User: I have a nanobody designed against a DUF3892 domain-containing protein from Polyangiaceae.

Target: MANYIGCVEHEDGRIKKLRVYESKEWKTKDRKTVVSEIDDSKTEYYTWYYNPKTEKYESGPQVNVVWVNRVAFLRTDRNNYAADNLGSLPPLDRCPF

Starting nanobody: QVQLQESGGGLVQAGGSLRLTCALSERINSDLIVGWFRQPPGKEREFVASLIVSSGSTHYTDSVKGRFTISRDNAENTLYLQMNSLKTEDTAVYYCAALRLEDDSNLSWRLYWGQGTQVTVSS

Backbone model:
Amino acid sequence: MANYIGCVEHEDGRIKKLRVYESKEWKTKDRKTVVSEIDDSKTEYYTWYYNPKTEKYESGPQVNVVWVNRVAFLRTDRNNYAADNLGSLPPLDRCPF
Amino acid sequence: QVQLQESGGGLVQAGGSLRLTCALSERINSDLIVGWFRQPPGKEREFVASLIVSSGSTHYTDSVKGRFTISRDNAENTLYLQMNSLKTEDTAVYYCAALRLEDDSNLSWRLYWGQGTQVTVSS
């Protein structure tokens, strides 16, 4: 069963906490938990974004863990950049979830 | 389909209070997330507050925490925004919103908007 990320909180330019839809509930998870669920447990994660053209929240691309110099990054592309990139998700303090 | 109608806007002096009301056309049930957004003059619509009906959890943008309270009355199918200690920066058109789970198998959520109610805070 797939999980969805709707909002993220950054600290020092990196994702620290995520607002996640899991098992019909919205909950907050830390970065380490999400990385472990993707990398170890093979849990599928997707972004969840608002499309103003359709006026709906829609599933975005799959989130992957990318390892660069033994550091894990959360990305929706397959580039090996040493940075998180889940697109334009709102911060937790502007999260309606 | 959810229809939303706001009321309670108006002109108020800074430091004052207003209570916005939103009437929903259907029962407030566990497949809804309800909330308030606002559009300040010359700015994009921004999030104010939300309530996740299934859990009862509330969320607020930082600029309104401690001053605004979202609540509901399920018997009246009504959502409220109590706005206290109003500032001139709170001047905006306020919109009631509902995010409704349309299809659990596709996780299809649809966003419904009200028509908006003007709140003007004078100094």
């Amino acid at each position: 069963m797939a999980n969805y990320i709707g909002c993220v909180e950054h600290e020092d330019g990196r994702i620290k906490k995520l607002r996640v839809y899991e098992s019909k509930e919205w909950k907050t998870k830390d970065r380490k938990t999400v990385v472990s669920e993707i990398d170890d447990s093979k849990t599928e994660y997707y972004t969840w974004y608002y499309n103003p053209k359709t006026e709906k929240y829609e599933s975005g691309p799959q989130v992957n863990v990318v390892w660069v110099n033994r550091v894990a990054f959360l990305r929706t592309d397959r580039n090996n950049y040493a940075a998180d990139n889940l697109g334009s998700l709102p911060p937790l303090d502007r999260c309606p979830f | 389909q959810v229809q939303l109608q706001e009321s309670g806007g108006g002109l108020v002096q800074a430091g004052g209070s207003l209570r916005l009301t939103c009437a929903l056309s259907e029962r407030i049930n566990s497949d809804l997330i309800v909330g308030w957004f606002r559009q300040p003059p010359g700015k994009e619509r921004e999030f104010v507050a939300s309530l996740i009906v299934s859990s009862g959890s509330t969320h607020y943008t930082d600029s309104v925490k401690g001053r605004f309270t979202i609540s509901r009355d399920n018997a009246e199918n009504t959502l409220y925004l109590q706005m206290n200690s109003l500032k001139t920066e709170d001047t905006a058109v306020y919109y009631c919103a509902a995010l409704r789970l349309e299809d659990d198998s596709n996780l299809s959520w649809r966003l419904y908007w009200g028509q908006g109610t003007q709140v003007t805070v004078s100094s």

How does it sit?

Advisor: Structures and binding changes here all come from computer prediction, not laboratory measurement. Numbering is sequential along each chain.

The binder's CDR3 lies against target Tyr4, Tyr21, Trp48, Tyr50 and the strand around Tyr57. Binder Ile33, Phe47, Ser50, Ile52 and His59 gather around the target's tail, which ends in Pro96 and Phe97.

User: In CDR3, Asp104 forms a salt bridge with target Lys24, while Leu111 touches target Tyr50 and pairs backbones with Glu55. What is your verdict on D104G/L111E?

Advisor: Neutral; predicted binding is flat. The salt bridge, backbone pairing and some neighbouring packing disappear, while Glu111 lies against target Tyr50 and Tyr57. The bridge seems dispensable, though the mutations could offset each other.

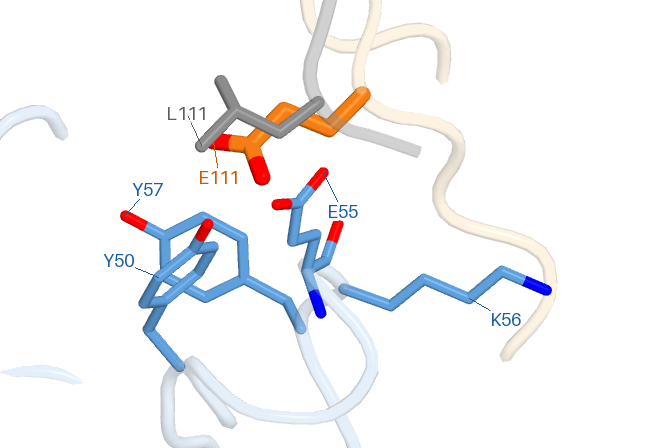
L111E near target Tyr50, Glu55 and Tyr57, with the old side chain gray, the new one orange and target residues blue. Dashes in these pictures mark polar contacts in a single prediction; the discussion ignores those that don't recur across predictions.

User: Also in CDR3, Leu99 contacts target Tyr57 and Phe97, and Leu107 contacts target Tyr4, Tyr21 and Trp48. Would dropping L99K/L107F mean missing a better binder?

Advisor: No, predicted binding declines. The mutant has no reliable pose. A charge among aromatic rings or extra bulk at 107 could be responsible.

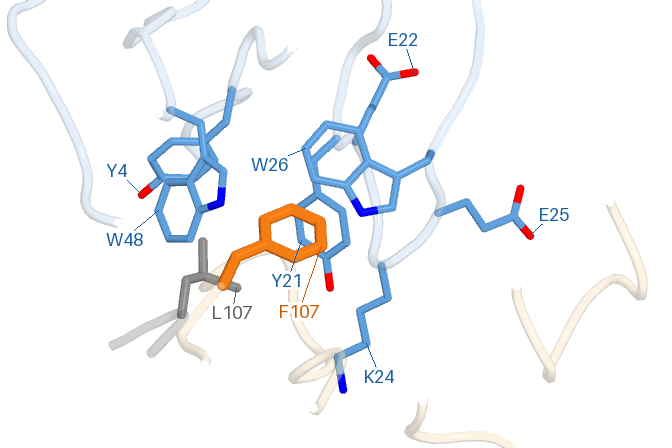
L107F laid onto the earlier design's pose, near target Tyr4, Tyr21 and Trp48.

User: Binder Ser108 grazes target Lys56, and Arg110 rests against it despite their like charges. Gain, loss or no change from S108R/R110K?

Advisor: Essentially no change is predicted. Neither new residue makes a lasting contact. Binder Leu111 and Trp113 gain packing, while Leu107 loses some and the backbone bond to target Glu55 goes, so the changes may cancel.

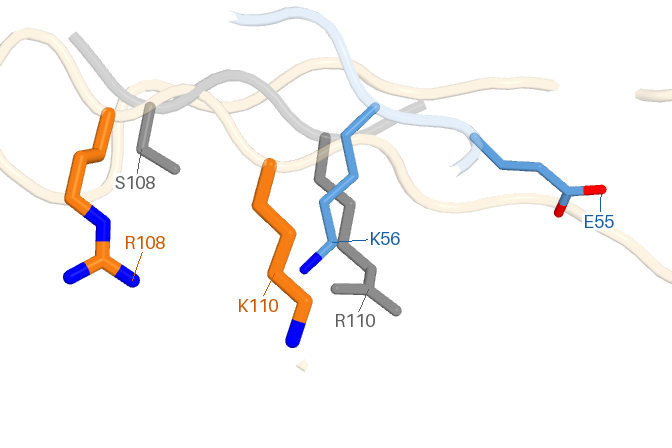
S108R/R110K beside target Glu55 and Lys56.

User: Ser50 in CDR2 touches target Pro96 and hydrogen-bonds to its backbone, while Leu107 sits on the target's aromatic patch. Would S50W/L107Q be a step backward?

Advisor: Yes, modelled binding worsens, and no dependable pose emerges. Tryptophan may crowd the target's tail, or polar glutamine may suit the rings poorly.

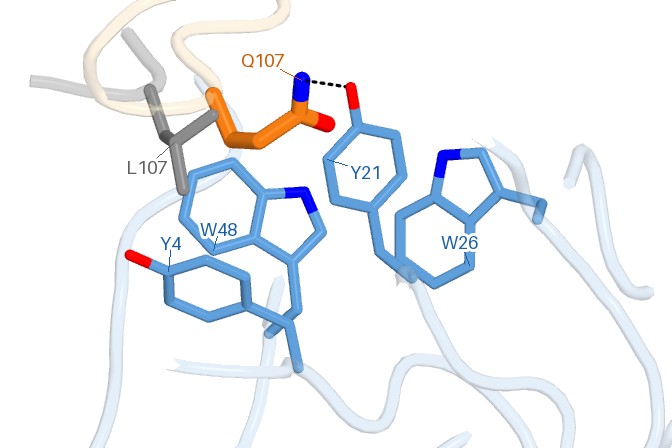
L107Q near target Tyr4, Tyr21 and Trp48.

User: L107I/L111R replaces the leucines on that patch and on target Tyr50. Is it a poorer binder than the parent sequence?

Advisor: Yes, it is predicted to be poorer, and its placement is uncertain. Isoleucine branches near the backbone and arginine adds length and charge; either might unsettle CDR3.

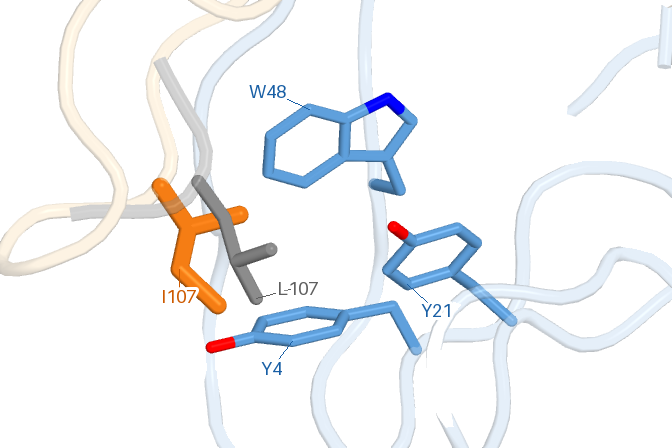
L107I near target Tyr4, Tyr21 and Trp48.

User: L99P/L107G changes the leucine on target Tyr57 and Phe97 along with the one on the patch. Does it enhance affinity, reduce it or neither?

Advisor: It reduces predicted affinity, leaving no trustworthy pose. Proline could distort the base of CDR3, while glycine removes packing and adds flexibility. The parent sequence is still the starting design.

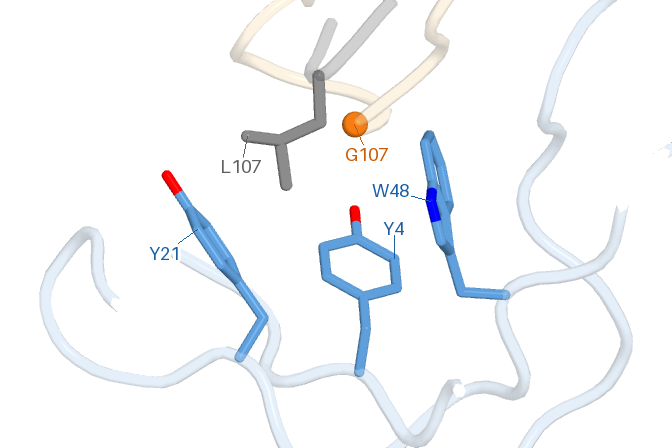
L107G near target Tyr4, Tyr21 and Trp48.

User: What is your verdict on L107P alone, at that same contact with target Tyr4, Tyr21 and Trp48?

Advisor: Favourable; predicted binding goes up. Pro107 keeps those partners, and binder Arg110 gains a hydrogen bond to the backbone of target Thr54. Proline probably holds the loop in a suitable shape while offering a compact nonpolar face to the rings. This mutant becomes the parent sequence.

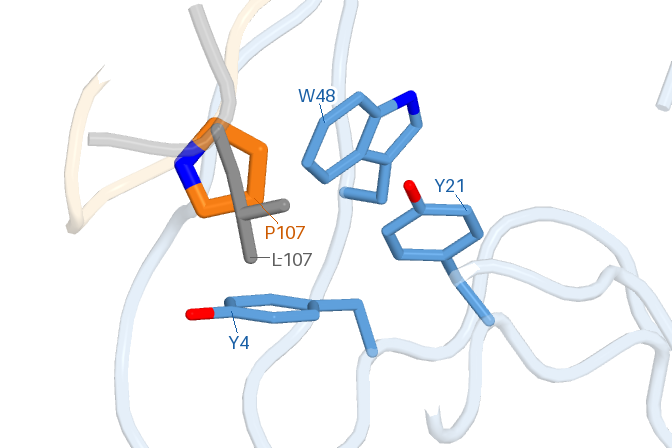
L107P near target Tyr4, Tyr21 and Trp48.

User: Binder Trp109 touches target Tyr21 and Trp48 and pairs backbones with Tyr57. Arg110 now contacts target Thr54, Glu55 and Lys56. Would I miss a better binder by dropping W109M/R110K?

Advisor: Yes, keep it; it is predicted to bind better. Met109 gives up target Tyr21 but retains Trp48 and the backbone pairing. Lys110 preserves the Thr54 hydrogen bond and Glu55 salt bridge, and adds packing on Glu55. Slimmer side chains may seat more easily, though neither mutation can be credited alone. Both carry forward.

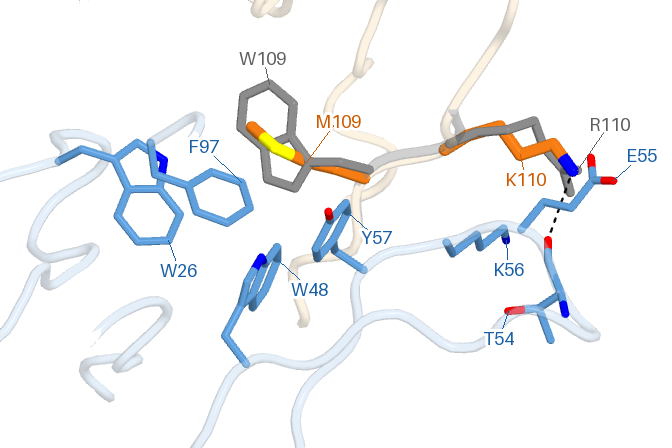
W109M/R110K near target Trp48, Thr54, Glu55, Lys56 and Tyr57.

User: Binder Leu99 now rests on target Tyr57. Gain, loss or no change from L99M?

Advisor: A predicted loss. Met99 still reaches Tyr57, but binder Lys110 loses its bonds to target Thr54 and Glu55. Leucine's branched shape may support the loop better than a flexible chain does.

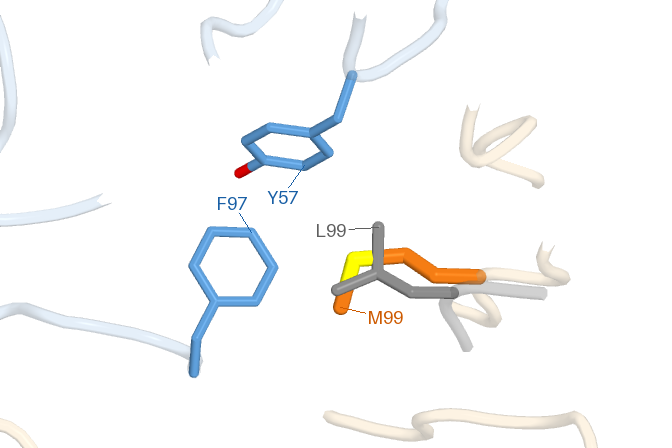
L99M near target Tyr57 and Phe97.

User: Would S50L, replacing the serine bonded to target Pro96's backbone, be a step backward?

Advisor: Yes, predicted binding worsens sharply, with no convincing pose. Like the tryptophan tried earlier, leucine is larger and lacks serine's hydroxyl, suggesting a tight site that needs a small hydrogen-bond donor.

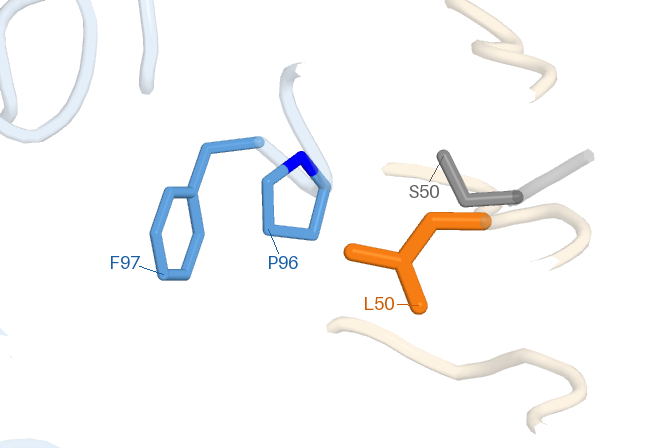
S50L beside target Pro96 and Phe97.

User: Ile52 in CDR2 lies against target Trp26 and Phe97. Is I52V a poorer binder than the parent sequence?

Advisor: Yes, far poorer in the prediction. Val52 holds neither ring, and binder Lys110 loses its bond to target Thr54, although binder His59 gains one to target Phe97's backbone. Being a carbon shorter apparently leaves valine out of reach.

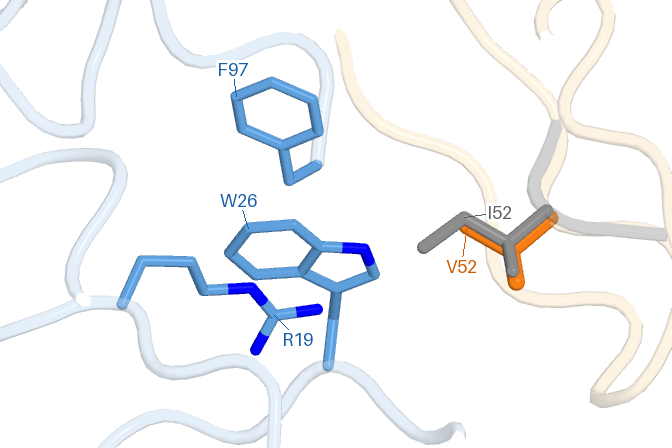
I52V near target Arg19, Trp26 and Phe97.

User: Binder Pro107 sits on target Tyr4, Tyr21 and Trp48. How would you categorise P107W for affinity?

Advisor: Strongly affinity-reducing, as modelled. Trp107 touches Tyr4 and Trp48 but not Tyr21. Again binder His59 gains its backbone bond and Lys110 loses Thr54. A bigger ring seems unable to replace proline's compact fit and backbone restraint.

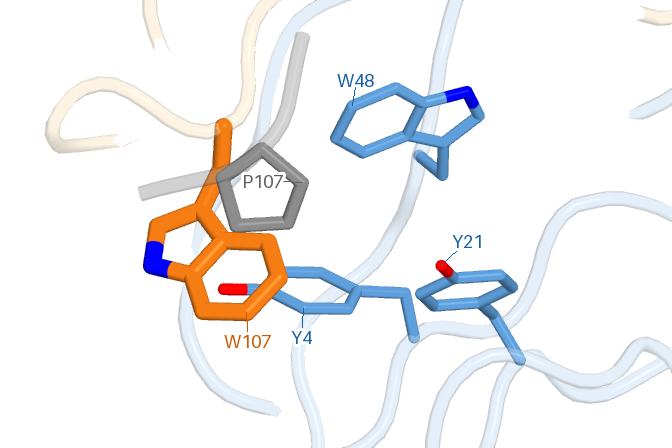
P107W near target Tyr4, Tyr21 and Trp48.

User: Ser54 in CDR2 has no regular partner, and Leu101 in CDR3 only brushes target Tyr21. What is your verdict on S54T/L101I?

Advisor: Unfavourable; predicted binding goes down. Thr54 stays unengaged and Ile101 packs against Tyr21, but binder His59 and Thr61 lose hydrogen bonds to target Arg19 and Asp93, respectively. The local contacts don't explain those losses.

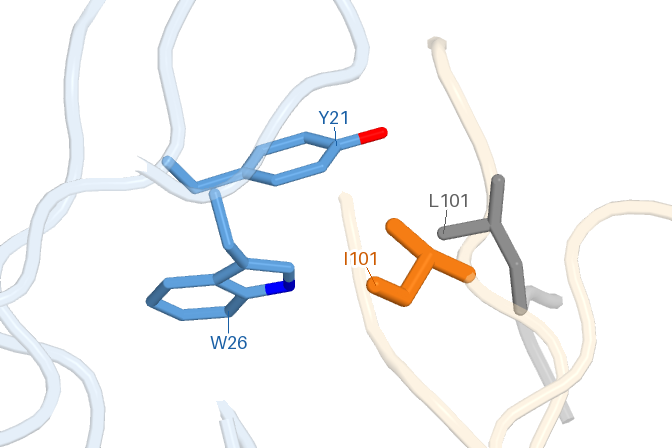
L101I near target Tyr21 and Trp26.

User: Binder Ser108 skims target Trp48, Lys56, Tyr57 and Glu58. Leu111 touches target Tyr50 and pairs backbones with Glu55. If I drop S108W/L111V, do I miss a better binder?

Advisor: Yes, its predicted binding is stronger. Trp108 lies against target Lys56 and Glu58, probably covering their side-chain carbons. Val111, a good strand former, keeps the old contacts and adds packing on Glu55 and Tyr57. Binder Met109 also packs on Tyr57, and Thr61 and Asp62 gain hydrogen bonds to target Asp93. The mutations share the credit and both enter the parent sequence.

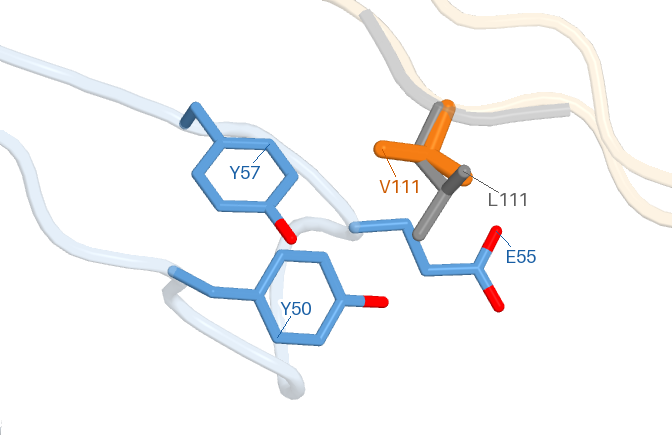
L111V near target Tyr50, Glu55 and Tyr57.

User: Neither Val34 in CDR1 nor Asp103 in CDR3 keeps contact with the target. Gain, loss or no change from V34L/D103R?

Advisor: No real change in predicted binding. Leu34 stays out of contact, while Arg103 hydrogen-bonds to target Tyr21, perhaps gaining little because water competes for that bond. Neither is kept.

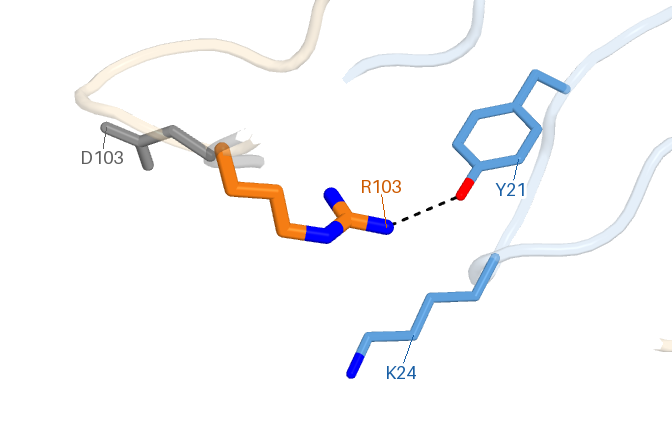
D103R near target Tyr21 and Lys24.

User: Binder Pro107 now touches target Tyr4 and Trp48, and Lys110 bonds to target Thr54 and Glu55. Would P107S/K110P be a step backward?

Advisor: Yes, a large one in the prediction. Ser107 trades aromatic packing for a backbone bond to target Ser59, and Pro110 only grazes target Glu55 and Lys56. Binder Val111 loses its Glu55 packing, and the Thr61 and Asp62 bonds gained with target Asp93 go too. Lost loop restraint, lost charge or both could be responsible.

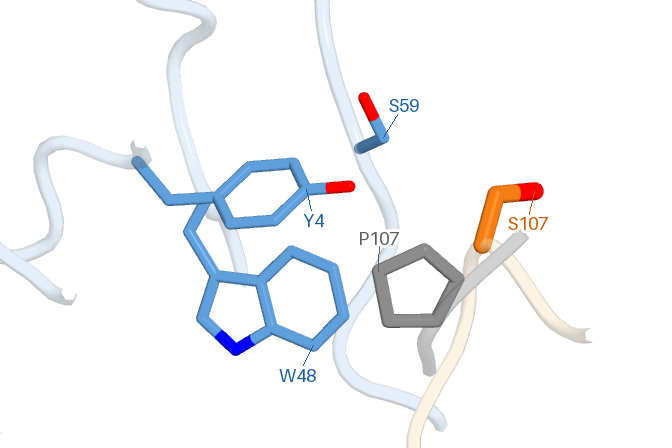
P107S near target Tyr4, Trp48 and Ser59.

User: Which design is best overall?

Advisor: The mutant carrying L107P/S108W/W109M/R110K/L111V has a confidently modelled interface and is predicted to bind far better than the start.

Its sequence: QVQLQESGGGLVQAGGSLRLTCALSERINSDLIVGWFRQPPGKEREFVASLIVSSGSTHYTDSVKGRFTISRDNAENTLYLQMNSLKTEDTAVYYCAALRLEDDSNPWMKVYWGQGTQVTVSS

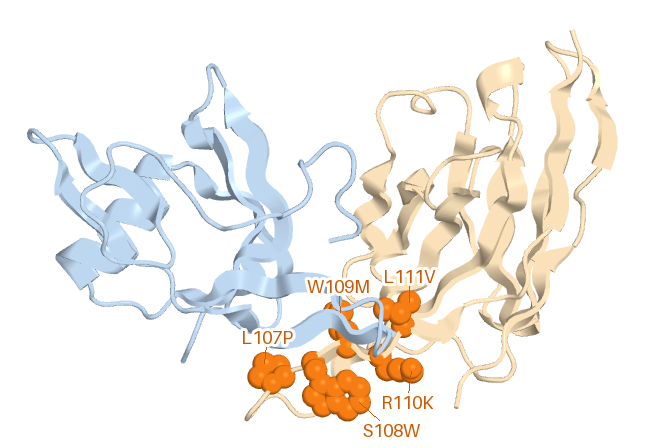
The whole final complex, with the target pale blue, the binder pale orange and side chains that differ from the start as orange spheres.

User: So what does this target want from a binder?

Advisor: The predictions favour two contact regions. Around the target's tail, they prefer small, hydrogen-bonding Ser50 and the reach of Ile52. Binder Ile33, Phe47, His59, Thr61 and Asp62 also contribute contacts there, though none is varied.

In CDR3, they favour leucine at 99 and rigid, compact proline at 107 against target Tyr4 and Trp48. Along the target's strand they favour a broad aromatic at 108, flexible nonpolar methionine at 109, a positive charge at 110 for target Glu55 and a small branched hydrophobe at 111, with backbone pairing intact. Those preferences come from paired mutations, so each is less certain.

They argue against enlarging 50, shortening 52, putting methionine at 99 or replacing Pro107, even where the substitute still touches the target.